One tyrosine stood out on the target, an HTH araC/xylS-type domain-containing protein from Chryseobacterium pennae. Its ring sat beside the turn of the starting design, a 70-residue minibinder made of two helices, where both helices and their connecting loop reached it.

Target: MSFVYCIRSLIYYILQKLNMEYAEINHLGLEKTDTKIAFQFKKLVEVHMNKKQRVSEYADMLNISRISLNEAVKKQFNITAVHLLKQRLLSEIKDYLIYSNLTIAEIAYKLNFSDPSHLMRFFKAATGQTAGNFRSQYI

Starting binder: SKKEEERRKKILRVELAELKELREEVSKIYKNMLKDLKKAGKDPSLAKRVFGAIFKFLDNVMKAIRKMLN

The predicted pose of the binder on its target:
């Protein structure tokens, strides 16, 4: 896990606590159920992100709709469940590109992308550059 | 070695860029939270203090990385 992702995780933990304080004191439209769902989602992502890349899969594990999951996460963290999942996947891809000699195909396999082209499109959409170009900056 | 030092600096430059992106992301979250608190008529003081500390921390980390690159 990259240094910056660790900082991101710490910041999101602090924001979780801030939202809980406001909900406890002021009832800011946050429901205890929504807070619980959002926290459970983050935990499941850390455990399952190498096997489960779709928000719908996590919504199924939590027995709620994809829409409800995104709403709960957005209320708690002010970003969607899709965004959080994509950030975590991107961090892991970057770690493999920087700290390993794995090919794009091998990384796609380890992270359960459907094929290497899927990973390449994901990476370019998220960063604006190819995975190969990103890696070349570290050689 | 000299090659390893250059690789470490390249990594630091990427981390610096990623920290800048994270700071912008946190800033957007902050603005949305202030907007929601204002709409709800709630006191933003705690949010301002917490986000202020977060921005100060991020800015200090980025400053330290820039110093390492010199």
């Amino acid at each position: 896990m990259s240094f910056v992702y660790c900082i991101r995780s710490l910041i999101y933990y602090i924001l979780q606590k801030l939202n809980m304080e406001y909900a406890e004191i002021n009832h800011l439209g946050l429901e205890k159920t929504d807070t619980k769902i959002a926290f459970q989602f983050k935990k499941l992502v850390e455990v399952h992100m190498n096997k489960k890349q779709r928000v719908s899969e996590y919504a199924d594990m939590l027995n709620i709709s994809r829409i409800s999951l995104n709403e709960a996460v957005k209320k708690q963290f002010n970003i969607t469940a899709v965004h959080l999942l994509k950030q975590r996947l991107l961090s892991e891809i970057k770690d493999y590109l920087i700290y390993s000699n794995l090919t794009i195909a091998e990384i796609a396999y380890k992270l359960n992308f459907s094929d290497p082209s899927h990973l390449m499109r994901f990476f370019k959409a998220a960063t604006g550059q190819t995975a190969g170009n990103f890696r070349s900056q570290y050689i | 070695s000299k090659k390893e030092e250059e690789r470490r600096k390249k990594i630091l430059r990427v981390e610096l860029a990623e920290l800048k992106e994270l700071r912008e992301e946190v800033s957007k979250i902050y603005k949305n939270m202030l907007k929601d608190l204002k709409k709800a008529g709630k006191d933003p003081s705690l949010a301002k203090r917490v986000f202020g500390a977060i921005f100060k921390f991020l800015d200090n980390v980025m400053k330290a990385i820039r110093k390492m690159l010199n």

That tyrosine was the target's Y22, at one end of a hydrophobic strip running through L18, L15, I11 and I7 to V4 and F3. All structures and outcomes here were computed, and none was measured by experiment. Each round made swaps in the template, meaning the best binder so far, and was compared with it.

The thing to know about the first round, L22M+K42Q, is that it was predicted to leave the interaction with the target alone. The binder's L22, in the first helix, had rested against the target's R8 and I11, and its loop residue K42 against the target's N26. The variant could not be placed reliably, so its contacts were unknown, and the starting design remained the template.

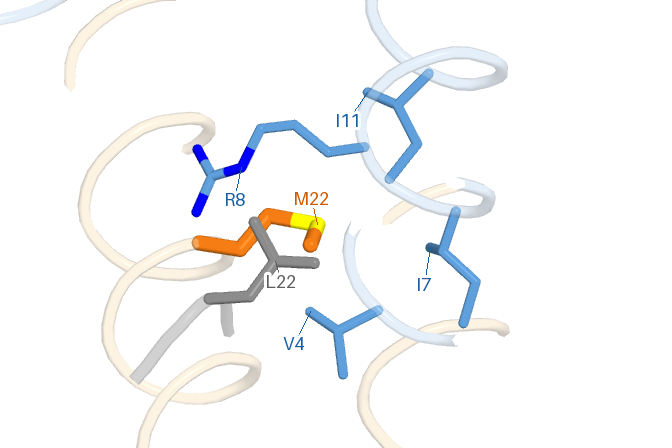
L22M beside the target's V4, I7, R8 and I11, with the old side chain in gray, the new one in orange and target residues in blue. Only one of the repeated predictions is pictured each time, with dashes for its possible hydrogen bonds; the discussion ignores those that don't recur across predictions.

With P44S, the modelled interaction was undisturbed. Proline and serine alike only grazed the target's Y22 from the start of the second helix. Either can suit a helix's first turn, which may explain the tolerance. The template kept proline.

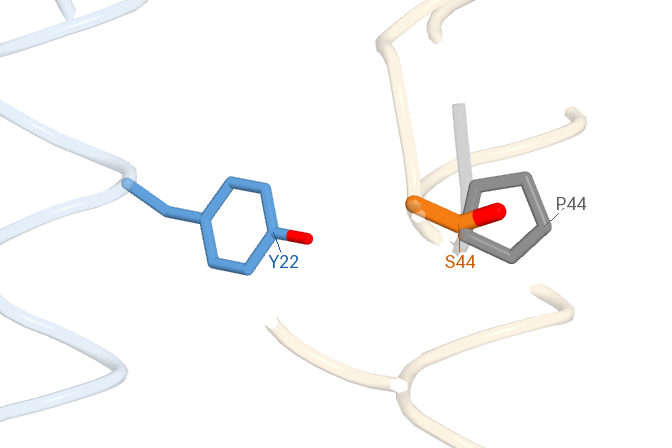
P44S beside the target's Y22.

Next came D43A, predicted to be indistinguishable from the template. This loop residue hydrogen-bonded to the target's Y22 through its backbone, so alanine could make the same bond without a carboxylate. The binder's L22 lost touch with the target's I11 at no evident cost. The swap was not kept.

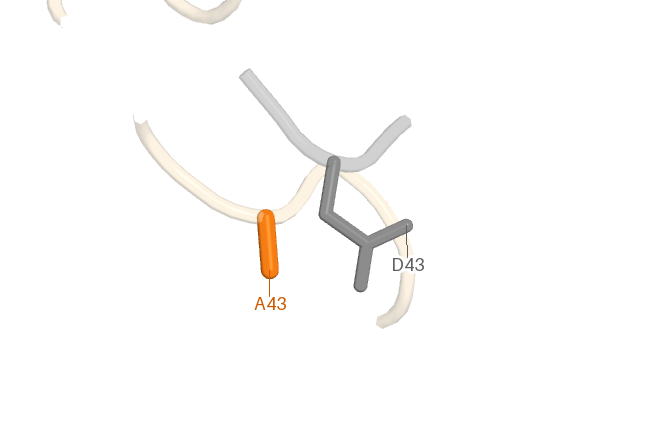
D43A, with no target residue near enough to be drawn.

The E15F+K42S variant was expected to associate with the target as readily as the template did. In the first helix, phenylalanine lay against the target's F3 and V4, as glutamate had. In the loop, serine hydrogen-bonded to the target's N26, which lysine had simply leaned on. An aromatic ring looked a natural match for the nonpolar patch, but the pair brought no net gain and was dropped.

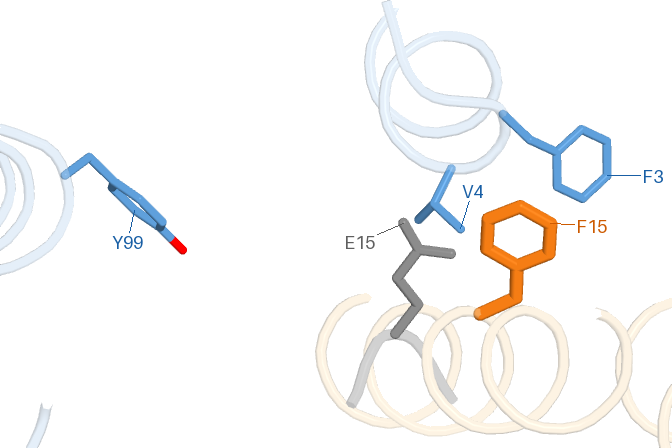
E15F with the target's F3, V4 and Y99.

When R7Q+E18L was introduced into the first helix, predicted binding held steady. Arginine had only brushed the target's Y138, whereas glutamine hydrogen-bonded to its backbone. Leucine kept the contact with the target's V4 and traded glutamate's salt bridge to K94 for nonpolar contact. The binder's E21 took up a bridge to that lysine, perhaps compensating. Neither swap was retained.

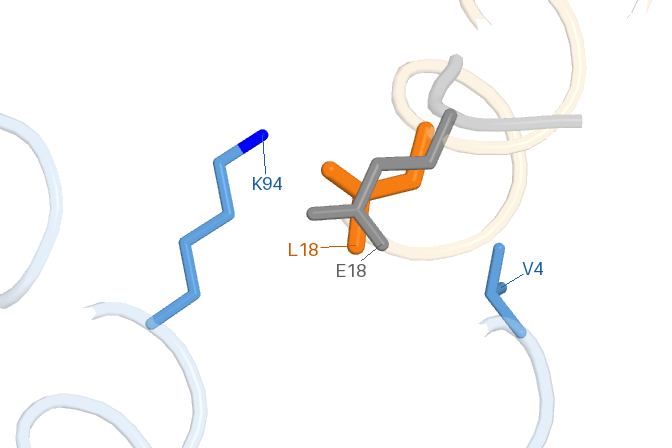
E18L with the target's V4 and K94.

Taken together, L19F+E25L appeared to disfavor binding in the model. In the first helix, L19 had lain against the target's V4, while E25 had formed a salt bridge with the target's R8 and a hydrogen bond with Y12. Leucine can make neither bond, and phenylalanine might have crowded V4. With no dependable pose and two simultaneous swaps, the cause stayed open. Both were discarded.

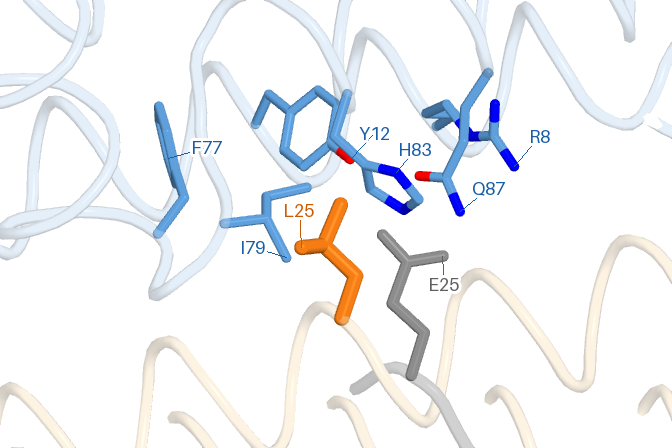
E25L among the target's R8, Y12, F77, I79, H83 and Q87.

The thing to know about A40N is that it was predicted to strengthen the interaction. Neither alanine nor asparagine, at the end of the first helix, made lasting contact with the target, so the contacts did not explain the gain. Asparagine often suits helix ends and might have influenced the turn. This variant became the template.

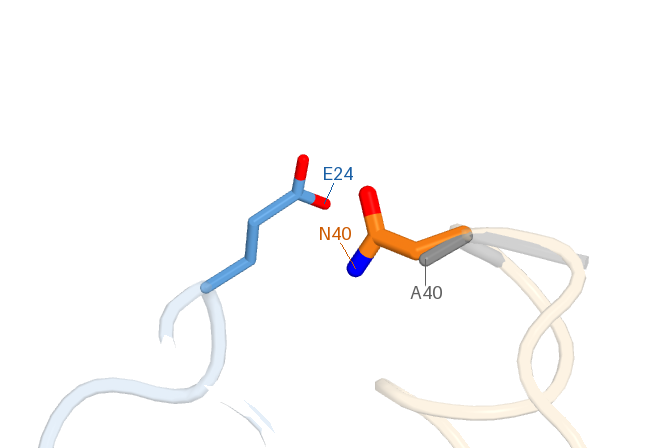
A40N near the target's E24, with the old binder laid onto the new pose.

With F51Y, the computed interaction was unchanged. Either ring, projecting from the second helix, lay across the target's L15 and L18, which offer a hydroxyl no side-chain partner. Contacts shifted elsewhere: the binder's I29 reached the target's F77, while its M33 left the target's L18. Phenylalanine stayed.

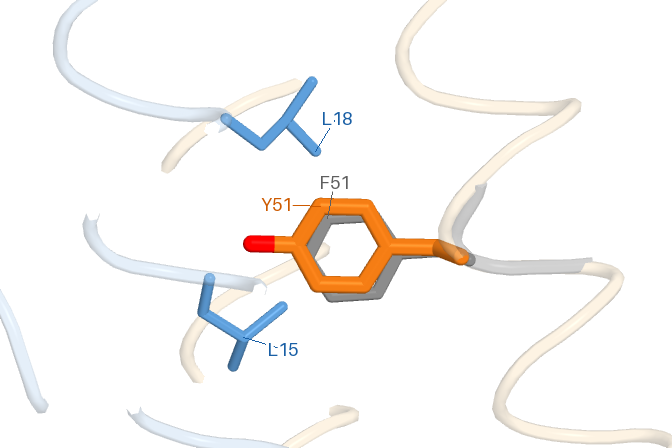
F51Y against the target's L15 and L18, with the old binder laid onto the new pose.

The following round flagged V14Y as far tighter than the template in predicted binding. This first-helix valine had touched the target's F134 and Y138 in the starting design, but had no consistent partner in the current template. Tyrosine reached the target's K94, I98 and Y138, and the binder's R7 gained hydrogen bonds to the backbones of I98 and Y138. The large ring probably filled a space that valine could not span, steadying this end of the helix. V14Y joined A40N in the template.

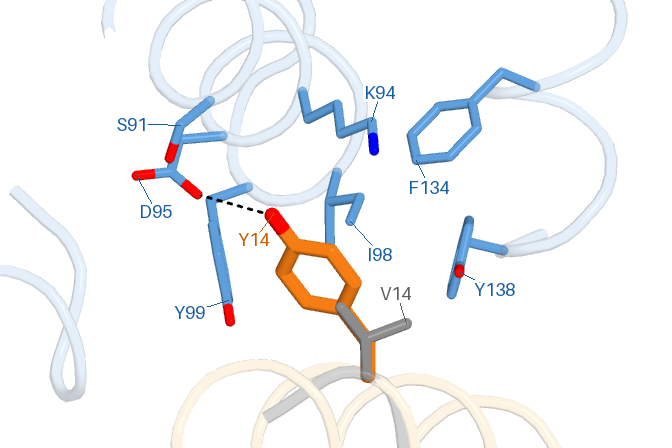
V14Y among the target's K94, I98, Y99, F134 and Y138, with the old binder laid onto the new pose.

The E18Q variant was predicted to associate as readily as the template. By then the binder's E18 rested on the target's V4 without its earlier salt bridge, and glutamine, of similar shape, did the same. Charge seemed dispensable here, consistent with the earlier round containing E18L. The template was unchanged.

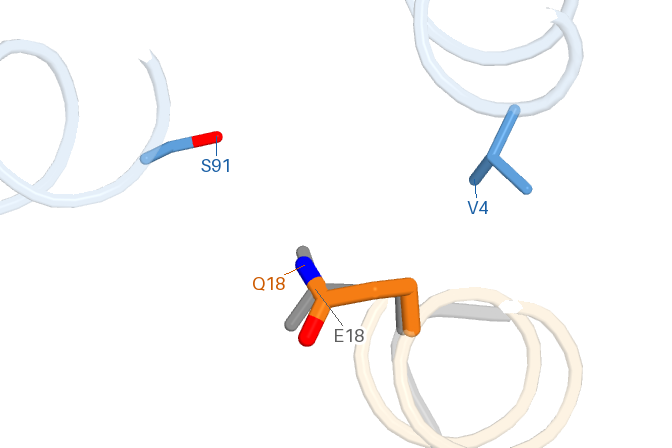
E18Q with the target's V4 and S91.

When Y14K+E15I was introduced, predicted binding became far looser. The swaps removed the ring lying against the target's K94, I98 and Y138, along with a glutamate that touched the target's V4 and hydrogen-bonded to Y99. A lysine near K94 could be repelled, and isoleucine cannot make that hydrogen bond, but no trustworthy pose emerged to check either idea. The pair was rejected.

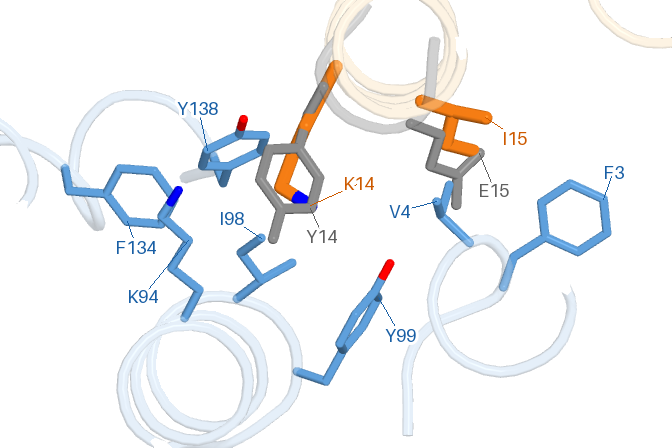
Y14K+E15I with the target's F3, V4, K94, I98, Y99 and Y138.

Taken on its own, Y14A appeared to disfavor computed binding strongly. Alanine still touched the target's Y138 but fell short of K94 and I98, and new contacts elsewhere did not make up the loss. This single swap supported the inference that position 14 needed a large side chain, though it left open whether tyrosine's hydroxyl mattered. Tyrosine stayed.

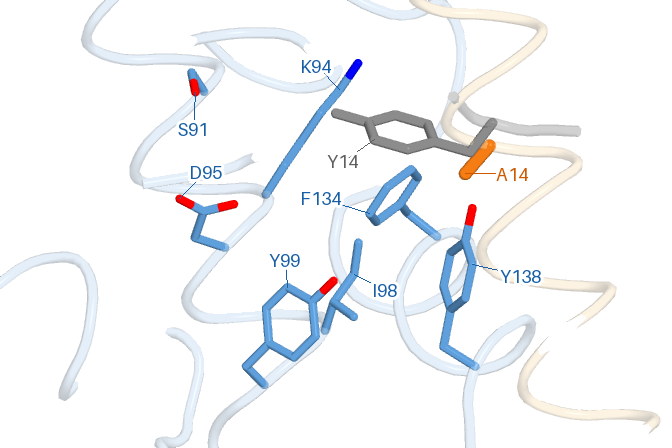
Y14A among the target's K94, I98, Y99, F134 and Y138.

The thing to know about K10E+E15D is that it was predicted to weaken the interaction greatly. Both first-helix positions kept their partners, the target's Y138 for position 10 and its V4 and Y99 for position 15. However, the binder's R7 lost its hydrogen bond to the target's I98 backbone and its packing against Y138 and I139. The new glutamate might have drawn R7 away, or aspartate, shorter and less suited to helices, might have shifted the fit. Neither could be blamed alone, and neither was kept.

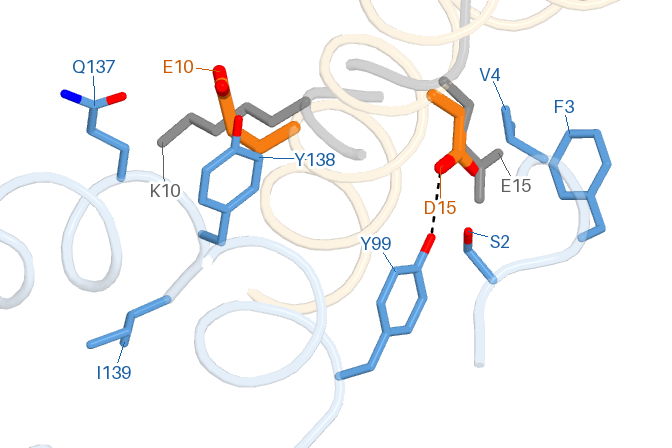
K10E+E15D with the target's F3, V4, Y99, Q137, Y138 and I139.

Due to N32S+L46F, the modelled interaction was undermined. Position 32, in the first helix, was marginal before and after, skimming the target's K75. In the second helix, phenylalanine met the target's L18 and Y22 as leucine had, but the binder's M33 lost Y22, and its E25 no longer lay against the target's Y12. Crowding by the larger ring was plausible, though not separated from the serine's effect. The template stood.

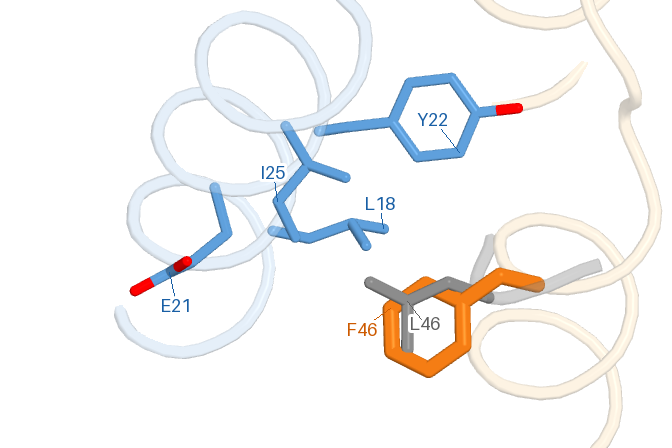
L46F with the target's L18, E21, Y22 and I25.

Next came M33K+K42I, predicted to be about level with the template. The first-helix methionine had touched the target's L18 and Y22. Lysine gave up L18 but kept Y22, presumably through its long nonpolar stem, and hydrogen-bonded to the target's N19. Isoleucine in the loop added contact with Y22 to that with N26. Gains and losses may have cancelled, and the pair was set aside.

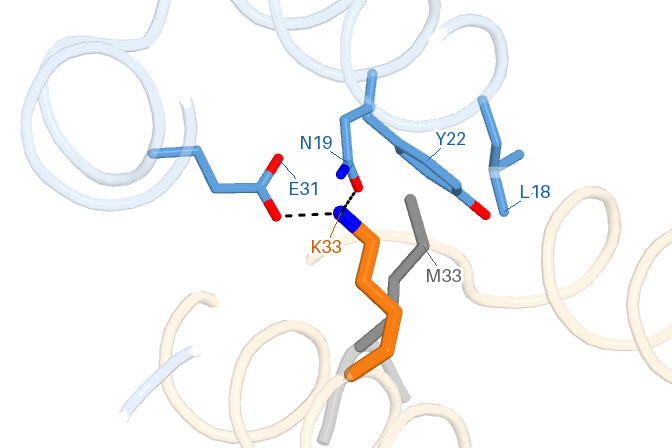
M33K with the target's L18, N19, Y22 and E31.

The I29L+K67E variant was predicted to associate more readily than the template. In the first helix, leucine kept isoleucine's contacts with the target's Y12 and F77 but not with L15. Position 67, late in the second helix, stayed clear of the target. The contacts gave no evident reason for the gain, which could reflect leucine's shape and helix preference or the altered charge. Both swaps entered the template.

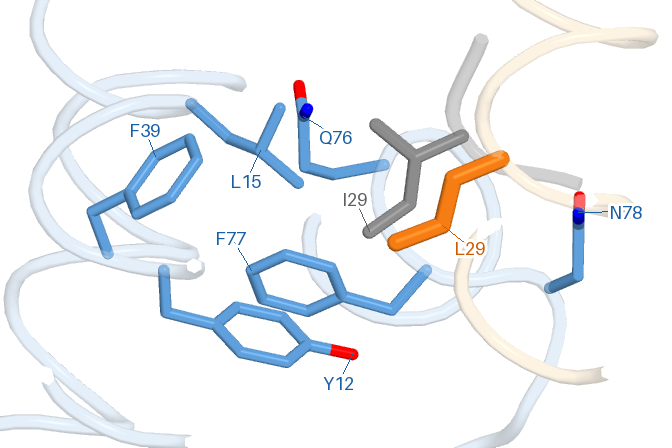
I29L among the target's Y12, L15, F39, Q76, F77 and N78.

When N40D was introduced, expected binding held steady. Asparagine had just skimmed the target's E31, whereas aspartate formed a salt bridge with the target's K32. Such bridges at an exposed edge often add little, because water competes for both charges. Asparagine was retained.

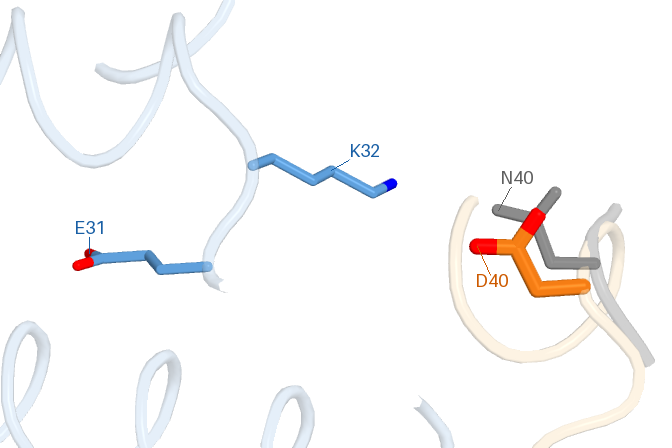
N40D with the target's E31 and K32.

By itself, A47V appeared to disfavor predicted binding. This second-helix alanine had sat against the target's Y22 and hydrogen-bonded to it through its backbone. Valine touched the target's L18 instead, and the binder's M33 and D43 also lost their hold on Y22. The branched side chain probably left too little room for the tyrosine, so alanine stayed.

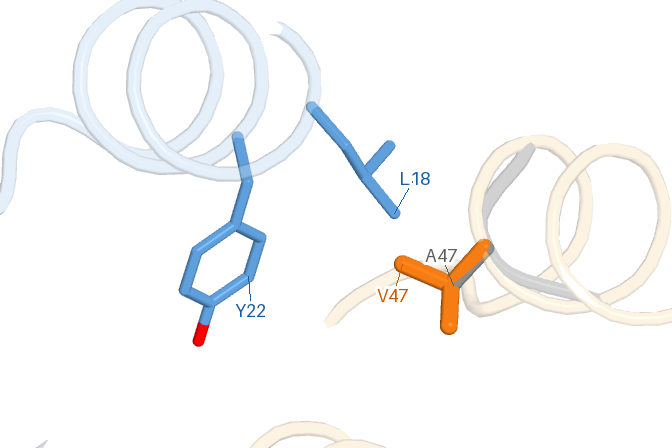
A47V with the target's L18 and Y22.

The best design overall carried V14Y+I29L+A40N+K67E. It was predicted to bind far better than the starting design, and its interface was modelled with confidence.

Final binder: SKKEEERRKKILRYELAELKELREEVSKLYKNMLKDLKKNGKDPSLAKRVFGAIFKFLDNVMKAIREMLN

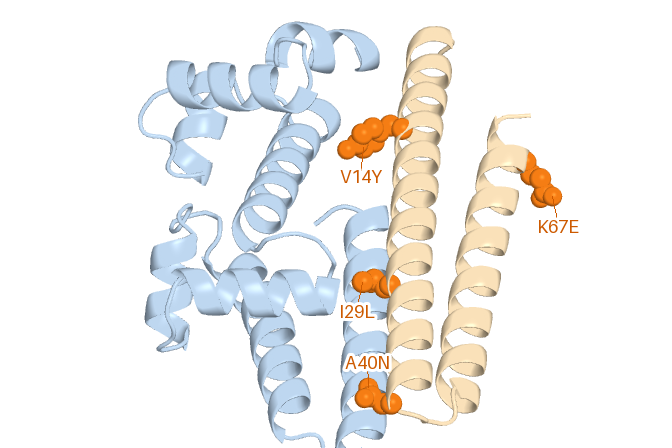
The final complex, with the target in pale blue, the binder in pale orange and side chains that differ from the start as orange spheres.

The predictions favored a different kind of side chain at each end of the site. Against the target's I98 and Y138, they favored a large aromatic at binder position 14, accompanied by R7 hydrogen-bonding to the target's backbone. At the target's Y22, they favored a small alanine at binder position 47, leaving room for the ring to meet the backbone at positions 43 and 47. Between these ends, the binder's L19, L22, L46, V50, F51, I54, F57, L58 and V61 covered the target's hydrophobic strip, although most were never varied alone. The binder's E25 supplied an acidic partner for the target's R8 and Y12.

The models also favored asparagine or aspartate at binder position 40, and L29 together with E67, for reasons the contacts left unclear. Binder positions 18, 42, 43 and 44 tolerated the swaps tried. The predictions argued against shrinking position 14 or putting valine at 47, and against the pairs Y14K+E15I, K10E+E15D, L19F+E25L and N32S+L46F, whose individual contributions remained unresolved.